# Design review: a two-helix minibinder against an HPt domain-containing protein

The target is an HPt domain-containing protein from Alphaproteobacteria.

Target sequence: MPHRLHKETPQLVAAFEKRLGNDKIELLSTADCLYASGSKVDFEVVRYIAHRIVGSARLFGCEDLTKPALDVQRLVENGADTDVVIQAVKKLADLIDRKLVEGIPGPDLSGLKLH

Starting binder, the first baseline: QKKEKIKELAKIAEEAIKYLEEYPKYADQTAKKEGNPELKKRYEADAKEEREILELLRKLLSSLLQQ

A model of the two together, with the target as the first chain:
């Protein structure tokens, strides 16, 4: 049976919103750790968070997060200086915060009657 | 038109699913090897959160494909 989409789209948006909120907190916490010590694990956490935002942002109407998230991912992958990575991480976290304040639009279902 | 919008949205959803479904398995495997209990909990929570979002995304995709 196909699922009724109108019931579950708010759940999807809420789950993504919750995850973005957690991502913001973790990015900021990890930026502090990068500043203090710069361990491999800290860089991997940042890259992981950034990569999954790159994959999901467009679907949820947050395309303006895609480039900042891709910047973070690429800087870590290319071995950029820690200070450069920290600044990109803080920029991404700030933009996430702005999206959370504005509200997450979710998938653009306008004009569609899905069940 | 409506059919083109549905097709484009389904493609965006498929791509999001591909990105997101890579990480729950990786996160679980990393958590099993992780000696630090705080990082282990973080990877386990990430896997669970990603699976919840994936389930809802797959329902969205299924609905789009039923159109």
């Amino acid at each position: 049976m196909p699922h009724r989409l109108h019931k579950e789209t708010p759940q999807l948006v809420a789950a993504f919103e919750k995850r973005l909120g957690n991502d913001k907190i973790e990015l900021l916490s990890t930026a502090d750790c990068l500043y203090a010590s710069g361990s491999k694990v800290d860089f991997e956490v940042v890259r992981y968070i950034a990569h999954r935002i790159v994959g999901s942002a467009r679907l949820f109407g947050c395309e303006d997060l895609t480039k900042p998230a891709l910047d973070v991912q690429r800087l870590v992958e290319n071995g950029a200086d820690t200070d450069v990575v920290i600044q990109a991480v803080k920029k991404l976290a700030d933009l996430i915060d702005r999206k959370l304040v504005e509200g997450i639009p979710g998938p653009d279902l306008s004009g569609l009657k899905l069940h | 038109q409506k059919k083109e919008k549905i097709k484009e949205l389904a493609k965006i959803a498929e791509e999001a699913i591909k990105y997101l479904e890579e990480y729950p398995k990786y996160a679980d495997q990393t958590a099993k090897k992780e000696g630090n209990p705080e990082l282990k909990k973080r990877y386990e929570a990430d896997a669970k959160e990603e699976r919840e979002i994936l389930e809802l995304l797959r329902k969205l995709l299924s609905s789009l494909l039923q159109q």

The structures and the binding calls below were all computed, the calls resting on how the predicted interfaces scored; nothing was measured, and whether any of these designs really binds is unknown.

## The second helix: positions 46 and 64

Introduced into the baseline, aspartate 46 to glutamate was predicted to produce no clear net change in binding to the target. Binder residue 46 sits on the second helix. The aspartate had no lasting contact with the target, whereas the glutamate formed a salt bridge with the target's Arg19. It also came close to the target's Glu26, which carries the same negative charge. The attraction and the repulsion may roughly have cancelled. The baseline stayed as it was.

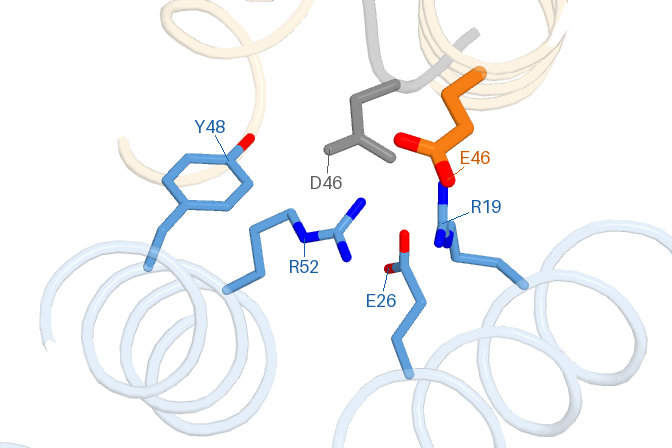
Aspartate 46 to glutamate in close-up, with the old side chain gray, the new one orange, and the target's Arg19, Glu26, Tyr48 and Arg52 blue. Here and below, any dashes link polar atoms that lie close in one sampled model; the text follows the consensus of the predictions, so the two can differ.

For the leucine 64 to histidine mutant, the interface with the target was predicted to be far worse. This position lies near the end of the binder's second helix. The leucine had no steady contact with the target, and the histidine was modelled too uncertainly for its contacts to be read. The contacts therefore do not explain the size of the drop. Replacing a greasy side chain with a more polar one may have been part of the cost. The substitution was not kept.

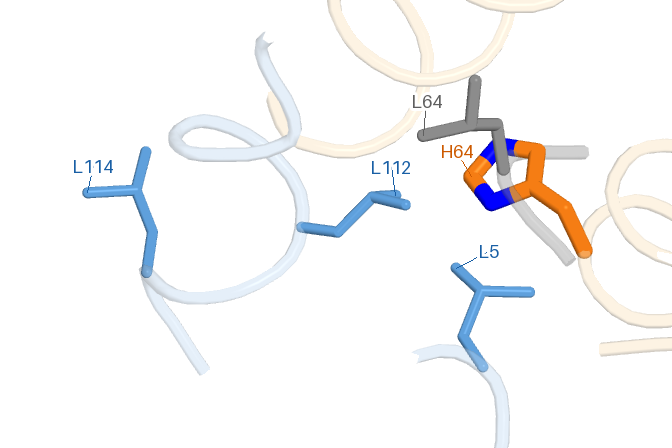
Leucine 64 to histidine in close-up, with the target's Leu5, Leu112 and Leu114.

## The first helix: positions 16 and 26

Here is the call for alanine 16 to glycine: predicted binding was down, plainly though not drastically. In the baseline, the binder's Ala16 made light contact with the target's Gly55, Ser56 and Leu59. Glycine kept only a light touch on Gly55. Elsewhere, the binder's Arg42 settled against the target's Glu26, but this did not make up the difference. The likely reason is the missing methyl group, small as it is. The baseline again stood unchanged.

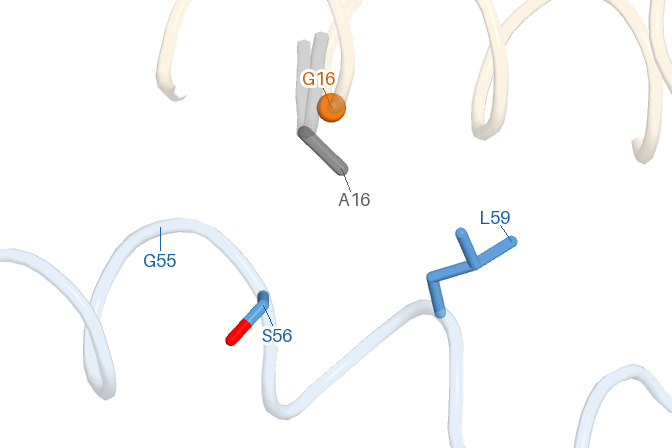
Alanine 16 to glycine in close-up, with the target's Gly55, Ser56 and Leu59.

The predicted outcome of tyrosine 26 to phenylalanine for engagement of the target was a plain improvement. This residue is on the binder's first helix. The tyrosine had only grazed the target's Glu44, while the phenylalanine lay firmly against Glu44, Val45 and Tyr48. The binder's Arg42 also gained contact with the target's Glu26 and a hydrogen bond to Ser29. Without its hydroxyl, the ring is less polar, which probably suits a site lined by Val45 and Tyr48. Phenylalanine 26 was carried into the new baseline.

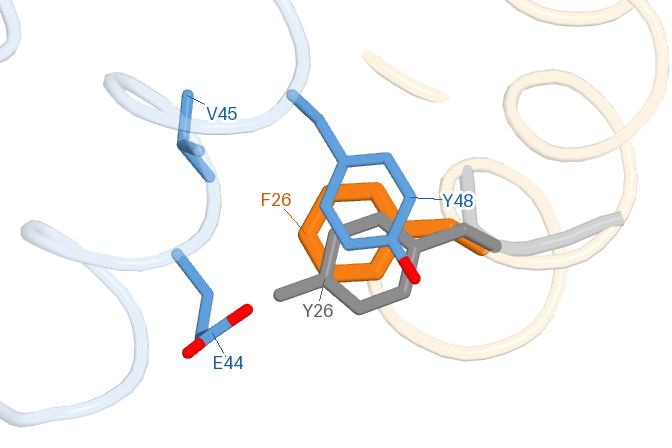
Tyrosine 26 to phenylalanine in close-up, the old binder laid onto the new pose, with the target's Glu44, Val45 and Tyr48.

## Both helices: positions 2, 49 and 56

There was reason to expect that lysine 2 to arginine, glutamate 49 to lysine and leucine 56 to valine, made together, would leave binding to the target much weaker. At the start of the first helix, Arg2 kept the light contacts of Lys2 with the target's Gly111 and Leu112 and added Leu114. On the second helix, Glu49 had formed a salt bridge with the target's Arg19 and a hydrogen bond to Asn22; Lys49 only brushed Asn22. Leu56 had rested on the target's Gln11 and Leu12, and Val56 kept only Leu12.

Leu20 and Leu57 of the binder picked up Ser56 and Leu59 of the target respectively, but Arg42 lost both Glu26 and Ser29. A positive charge facing Arg19 is a plausible cost, although this mutant cannot separate the three substitutions. None was kept.

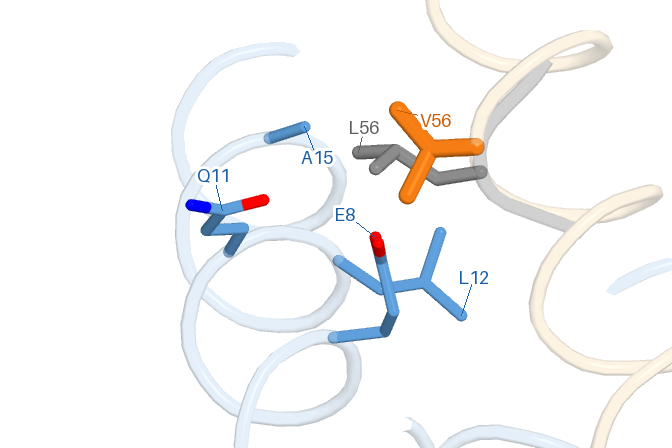
Leucine 56 to valine in close-up, with the target's Glu8, Gln11, Leu12 and Ala15.

## Along the first helix: positions 15, 20 and 26

Introduced into the baseline, glutamate 15 to arginine was predicted to produce a plain gain in binding to the target. The glutamate had no steady contact with the target. The arginine made light contact with the target's Val54 and Gly55, perhaps because its side chain is longer. Contacts this slight explain the gain only in part. Arginine 15 joined phenylalanine 26 in the baseline.

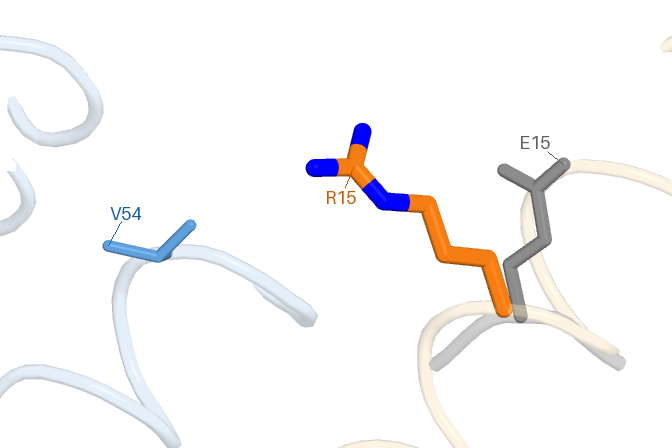
Glutamate 15 to arginine in close-up, with the target's Val54.

For the leucine 20 to asparagine mutant, the interface with the target was predicted to bind no differently, within what the ranking could tell. The binder's Leu20 had lain against the target's Arg52. Asparagine kept that contact and added hydrogen bonds to the target's Arg19 and Ser56, while the binder's Leu60 gained contact with Leu59. The new polar contacts may have been offset by the loss of a greasy side chain. The baseline kept its leucine.

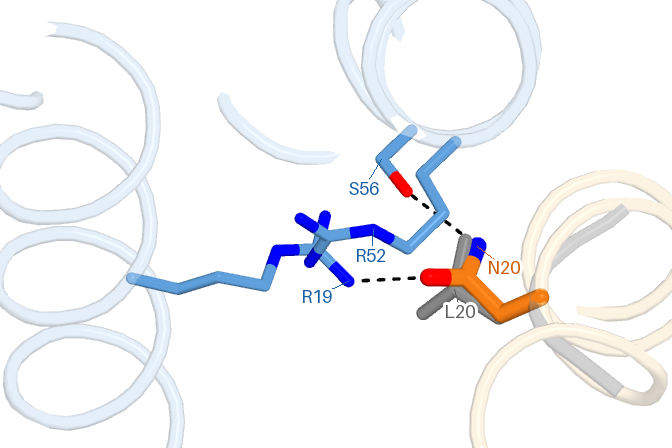
Leucine 20 to asparagine in close-up, with the target's Arg19, Arg52 and Ser56.

Here is the call for phenylalanine 26 to asparagine: predicted binding was sharply down. The phenylalanine had covered the target's Glu44, Val45 and Tyr48; the asparagine held no steady contact with any of them. The backbone of the binder's Tyr23 gained a hydrogen bond to the target's Tyr48, but the Tyr23 contact with Arg52 disappeared. A short, polar side chain probably cannot fill the place of an aromatic ring here. Phenylalanine 26 remained in the baseline.

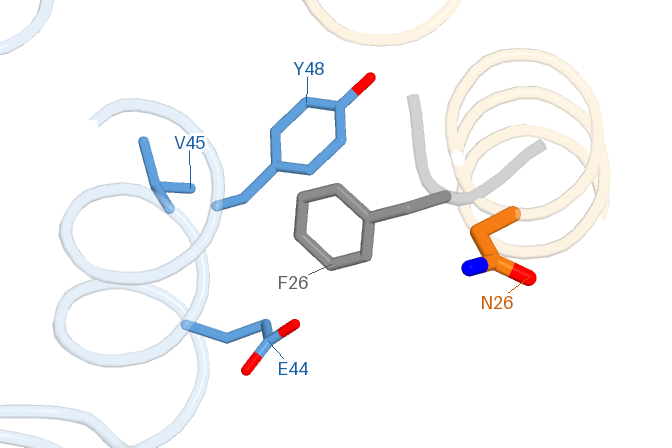
Phenylalanine 26 to asparagine in close-up, with the target's Glu44, Val45 and Tyr48.

## The second helix and its partners: positions 19, 43, 53, 56, 59, 60, 64 and 67

The predicted outcome of lysine 59 to tyrosine, leucine 60 to threonine and leucine 64 to glycine, taken together, was a large loss for engagement of the target. Lys59 had touched the target's Glu8 lightly; Tyr59 lay against Glu8 and Arg4 and hydrogen-bonded to Arg4. Leu60 had light contacts with the target's Leu12, Pro107 and Leu109, while Thr60 had equally light ones with Leu5, Glu8 and Leu109. At position 64, leucine had grazed Leu114, and glycine lightly met Leu5, Leu112, Lys113 and Leu114.

The binder's Ala13 gained contact with Leu59, and its Lys5 lost a hydrogen bond to Ser110. Giving up two greasy side chains may have outweighed the new tyrosine contacts, but the shares cannot be divided. The baseline was unchanged.

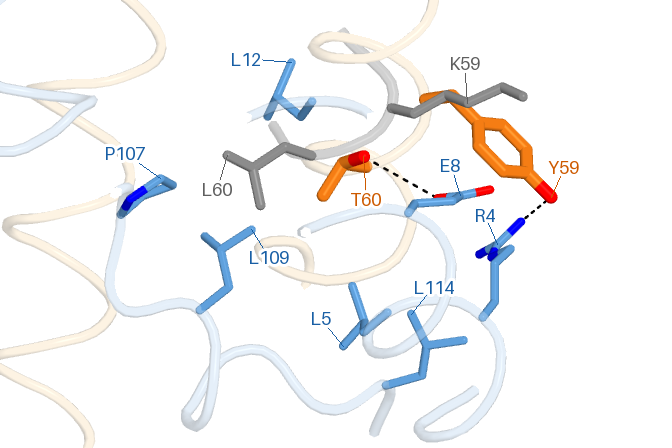
Leucine 60 to threonine and lysine 59 to tyrosine in close-up, with the target's Arg4, Leu5, Glu8, Leu12, Pro107, Leu109 and Leu114.

There was reason to expect that tyrosine 19 to aspartate, leucine 56 to alanine and glutamine 67 to leucine, combined, would make binding to the target far weaker. On the first helix, Tyr19 had covered the target's His51, Val54 and Gly55; Asp19 lost Val54. On the second, Leu56 had rested on Gln11 and Leu12, and Ala56 kept only Leu12. In the tail, Gln67 had lain against Leu114, whereas Leu67 moved onto Pro2 and Leu5. The loss of hydrophobic bulk at 19 and 56 is a likely contributor, though neither was tested alone. All three were dropped.

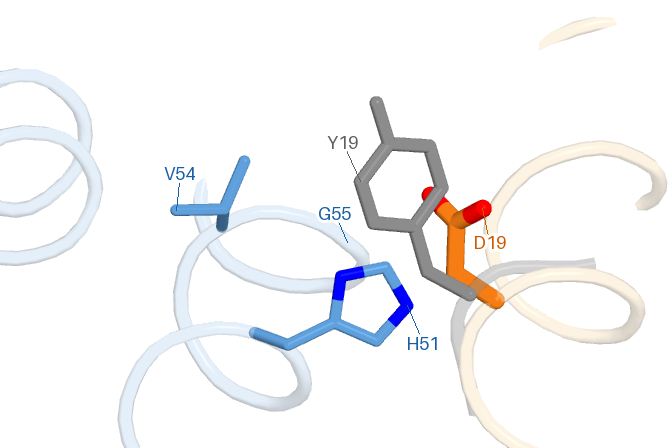
Tyrosine 19 to aspartate in close-up, with the target's His51, Val54 and Gly55.

Introduced into the baseline, isoleucine 53 to glutamate was predicted to produce no clear net change in binding to the target. Both side chains rested on the target's Ala15 and Arg19, and the glutamate added a salt bridge with Arg19. The binder's Glu50 also gained a salt bridge with Arg19, and Leu60 gained contact with Leu12. Against that, Asp46 lost its packing and salt bridge with Arg19, and Arg42 lost Glu26. Arg19 seems mostly to have exchanged one acidic partner for others. Isoleucine stayed in the baseline.

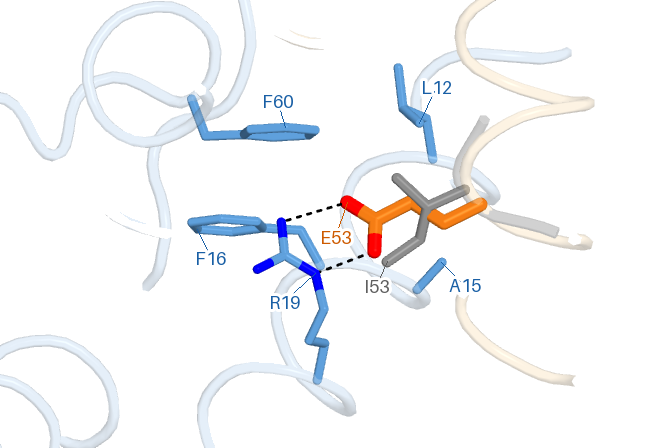
Isoleucine 53 to glutamate in close-up, with the target's Leu12, Ala15, Phe16, Arg19 and Phe60.

For the tyrosine 43 to proline mutant, the interface with the target was predicted to be far worse. The binder's Tyr43, on the second helix, had rested on the target's Val45; the proline had no steady contact. Other contacts went too: Tyr23 with Arg52, Phe26 with Val45, and Asp46 with Arg19. Two appeared, a hydrogen bond from Glu50 to Tyr48 and contact between Lys59 and Glu8. Proline fits poorly within helices, which may be why the losses spread beyond one residue. The baseline kept tyrosine.

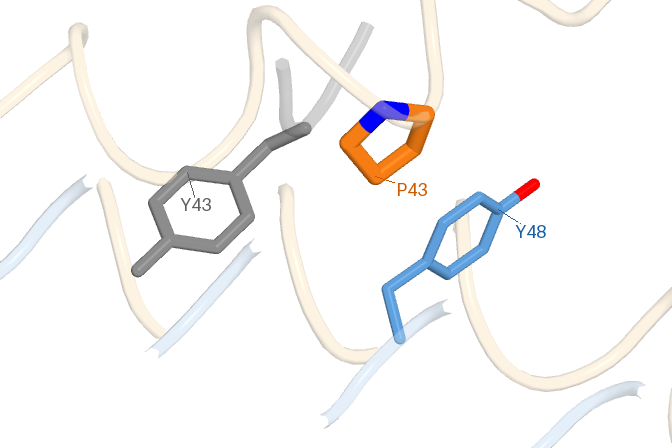
Tyrosine 43 to proline in close-up, the old binder laid onto the new pose, with the target's Tyr48.

## The tail and the groups near it: positions 8, 12, 19, 20, 63 and 67

Here is the call for glutamine 67 to leucine: predicted binding was flat, with no clear difference from the baseline. The glutamine had lain against the target's Leu114; the leucine only skimmed Met1. The binder's Ala13 and Leu60 both gained contact with the target's Leu59. With so little held by the new side chain itself, a small effect is unsurprising. Glutamine remained in place.

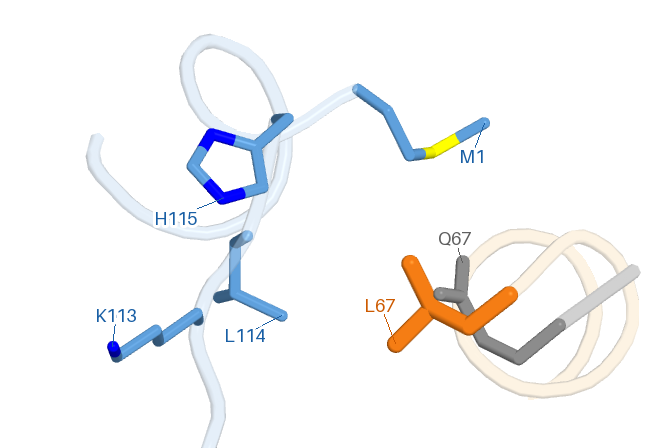
Glutamine 67 to leucine in close-up, with the target's Met1, Lys113, Leu114 and His115.

The predicted outcome of glutamate 8 to glutamine, tyrosine 19 to leucine and serine 63 to tyrosine, made together, was a large loss for engagement of the target. Glu8 had formed a salt bridge with the target's Arg58, and Gln8 merely touched it. Leu19 kept the tyrosine's contacts with His51 and Gly55 but lost Val54. Ser63 had grazed Leu114, while Tyr63 lay against Pro2 and Leu5 and hydrogen-bonded to the backbone of Leu112. Uncharged glutamine cannot replace a salt bridge, which may account for part of the loss; the individual shares remain unknown. None was adopted.

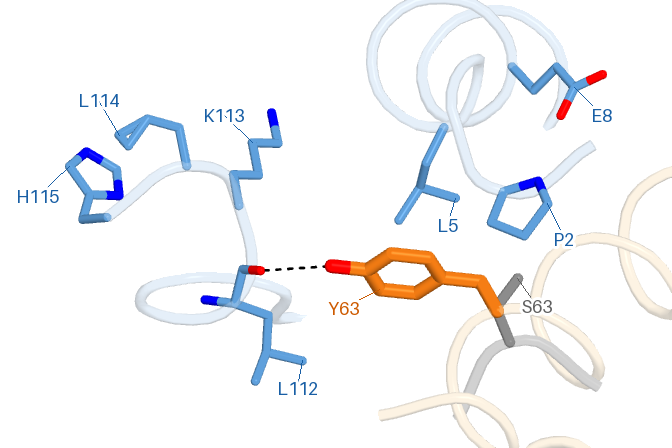
Serine 63 to tyrosine in close-up, with the target's Pro2, Leu5, Glu8, Leu112, Lys113, Leu114 and His115.

There was reason to expect that serine 63 to alanine would make binding to the target neither clearly stronger nor clearly weaker. The serine's light touch on the target's Leu114 gave way to alanine resting on Leu5. Exchanging one small side chain for another probably altered too little to matter. The baseline kept serine.

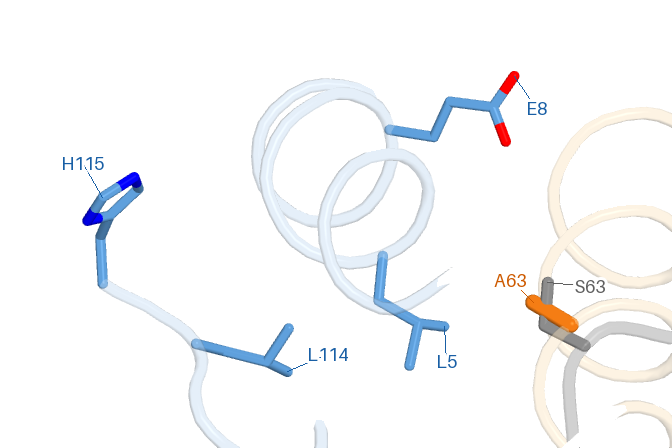
Serine 63 to alanine in close-up, with the target's Leu5, Glu8, Leu114 and His115.

Introduced into the baseline together, isoleucine 12 to leucine, leucine 20 to asparagine and glutamine 67 to leucine were predicted to produce a plain gain in binding to the target. Leu12 kept the isoleucine's contacts with the target's Arg58 and Leu59. Asn20 stayed against Arg52 and hydrogen-bonded to Ser56. Leu67 left Leu114 for Pro2 and Leu5. The binder's Arg15 now rested on Gly55, and Glu50 gained packing and a salt bridge with Arg19.

The substitutions at 20 and 67 had each been flat alone, so the gain may come from leucine 12 or from the combination; leucine 12 was never tested alone. All three entered the baseline.

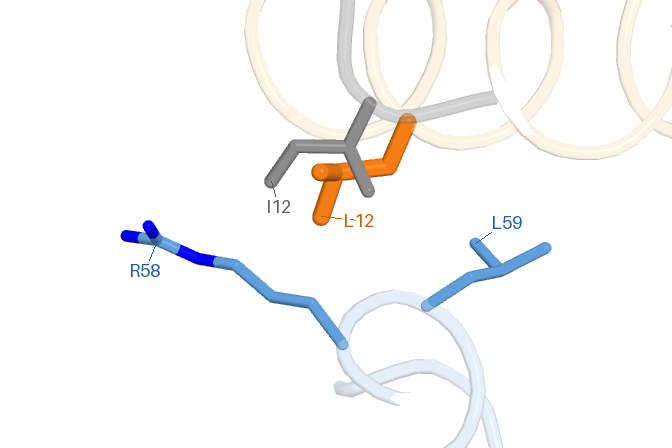
Isoleucine 12 to leucine in close-up, with the target's Arg58 and Leu59.

## The finished interface

That last baseline was the best design overall, and its predicted binding was far better than that of the starting binder. It carries leucine 12, arginine 15, asparagine 20, phenylalanine 26 and leucine 67.

Final binder: QKKEKIKELAKLAERAIKYNEEYPKFADQTAKKEGNPELKKRYEADAKEEREILELLRKLLSSLLQL

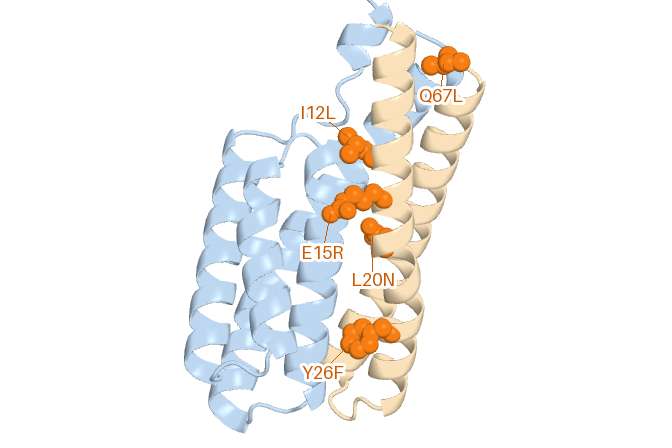
The whole final complex, with the target pale blue, the binder pale orange, and the side chains that differ from the start shown as orange spheres.

## What this target wants from a binder

The predictions favor an aromatic, largely nonpolar side chain at binder position 26, against the target's Glu44, Val45 and Tyr48. Phenylalanine was preferred to tyrosine, and asparagine was heavily penalized. They also favor keeping Tyr43 beside Val45 and avoiding proline there. At position 16, alanine was preferred to glycine.

The target's Arg19 calls for acidic partners. Glu49 and Glu50 supply them in the final design, along with Asp46, where glutamate was also tolerated. Lysine at 49 is best avoided, though it was tried only in company. Likewise, Glu8 opposite Arg58, Tyr19 over His51, Val54 and Gly55, and Leu56 on Gln11 and Leu12 all look worth keeping, but their replacements were never tested alone.

Arginine suits position 15, and leucine at 12 is a reasonable choice whose own effect is unproven. Positions 20, 53, 63 and 67 have some freedom: asparagine, glutamate, alanine and leucine, respectively, were each roughly neutral alone. Leucine 64 should stay, since histidine there was strongly disfavored, even though the contacts do not show why.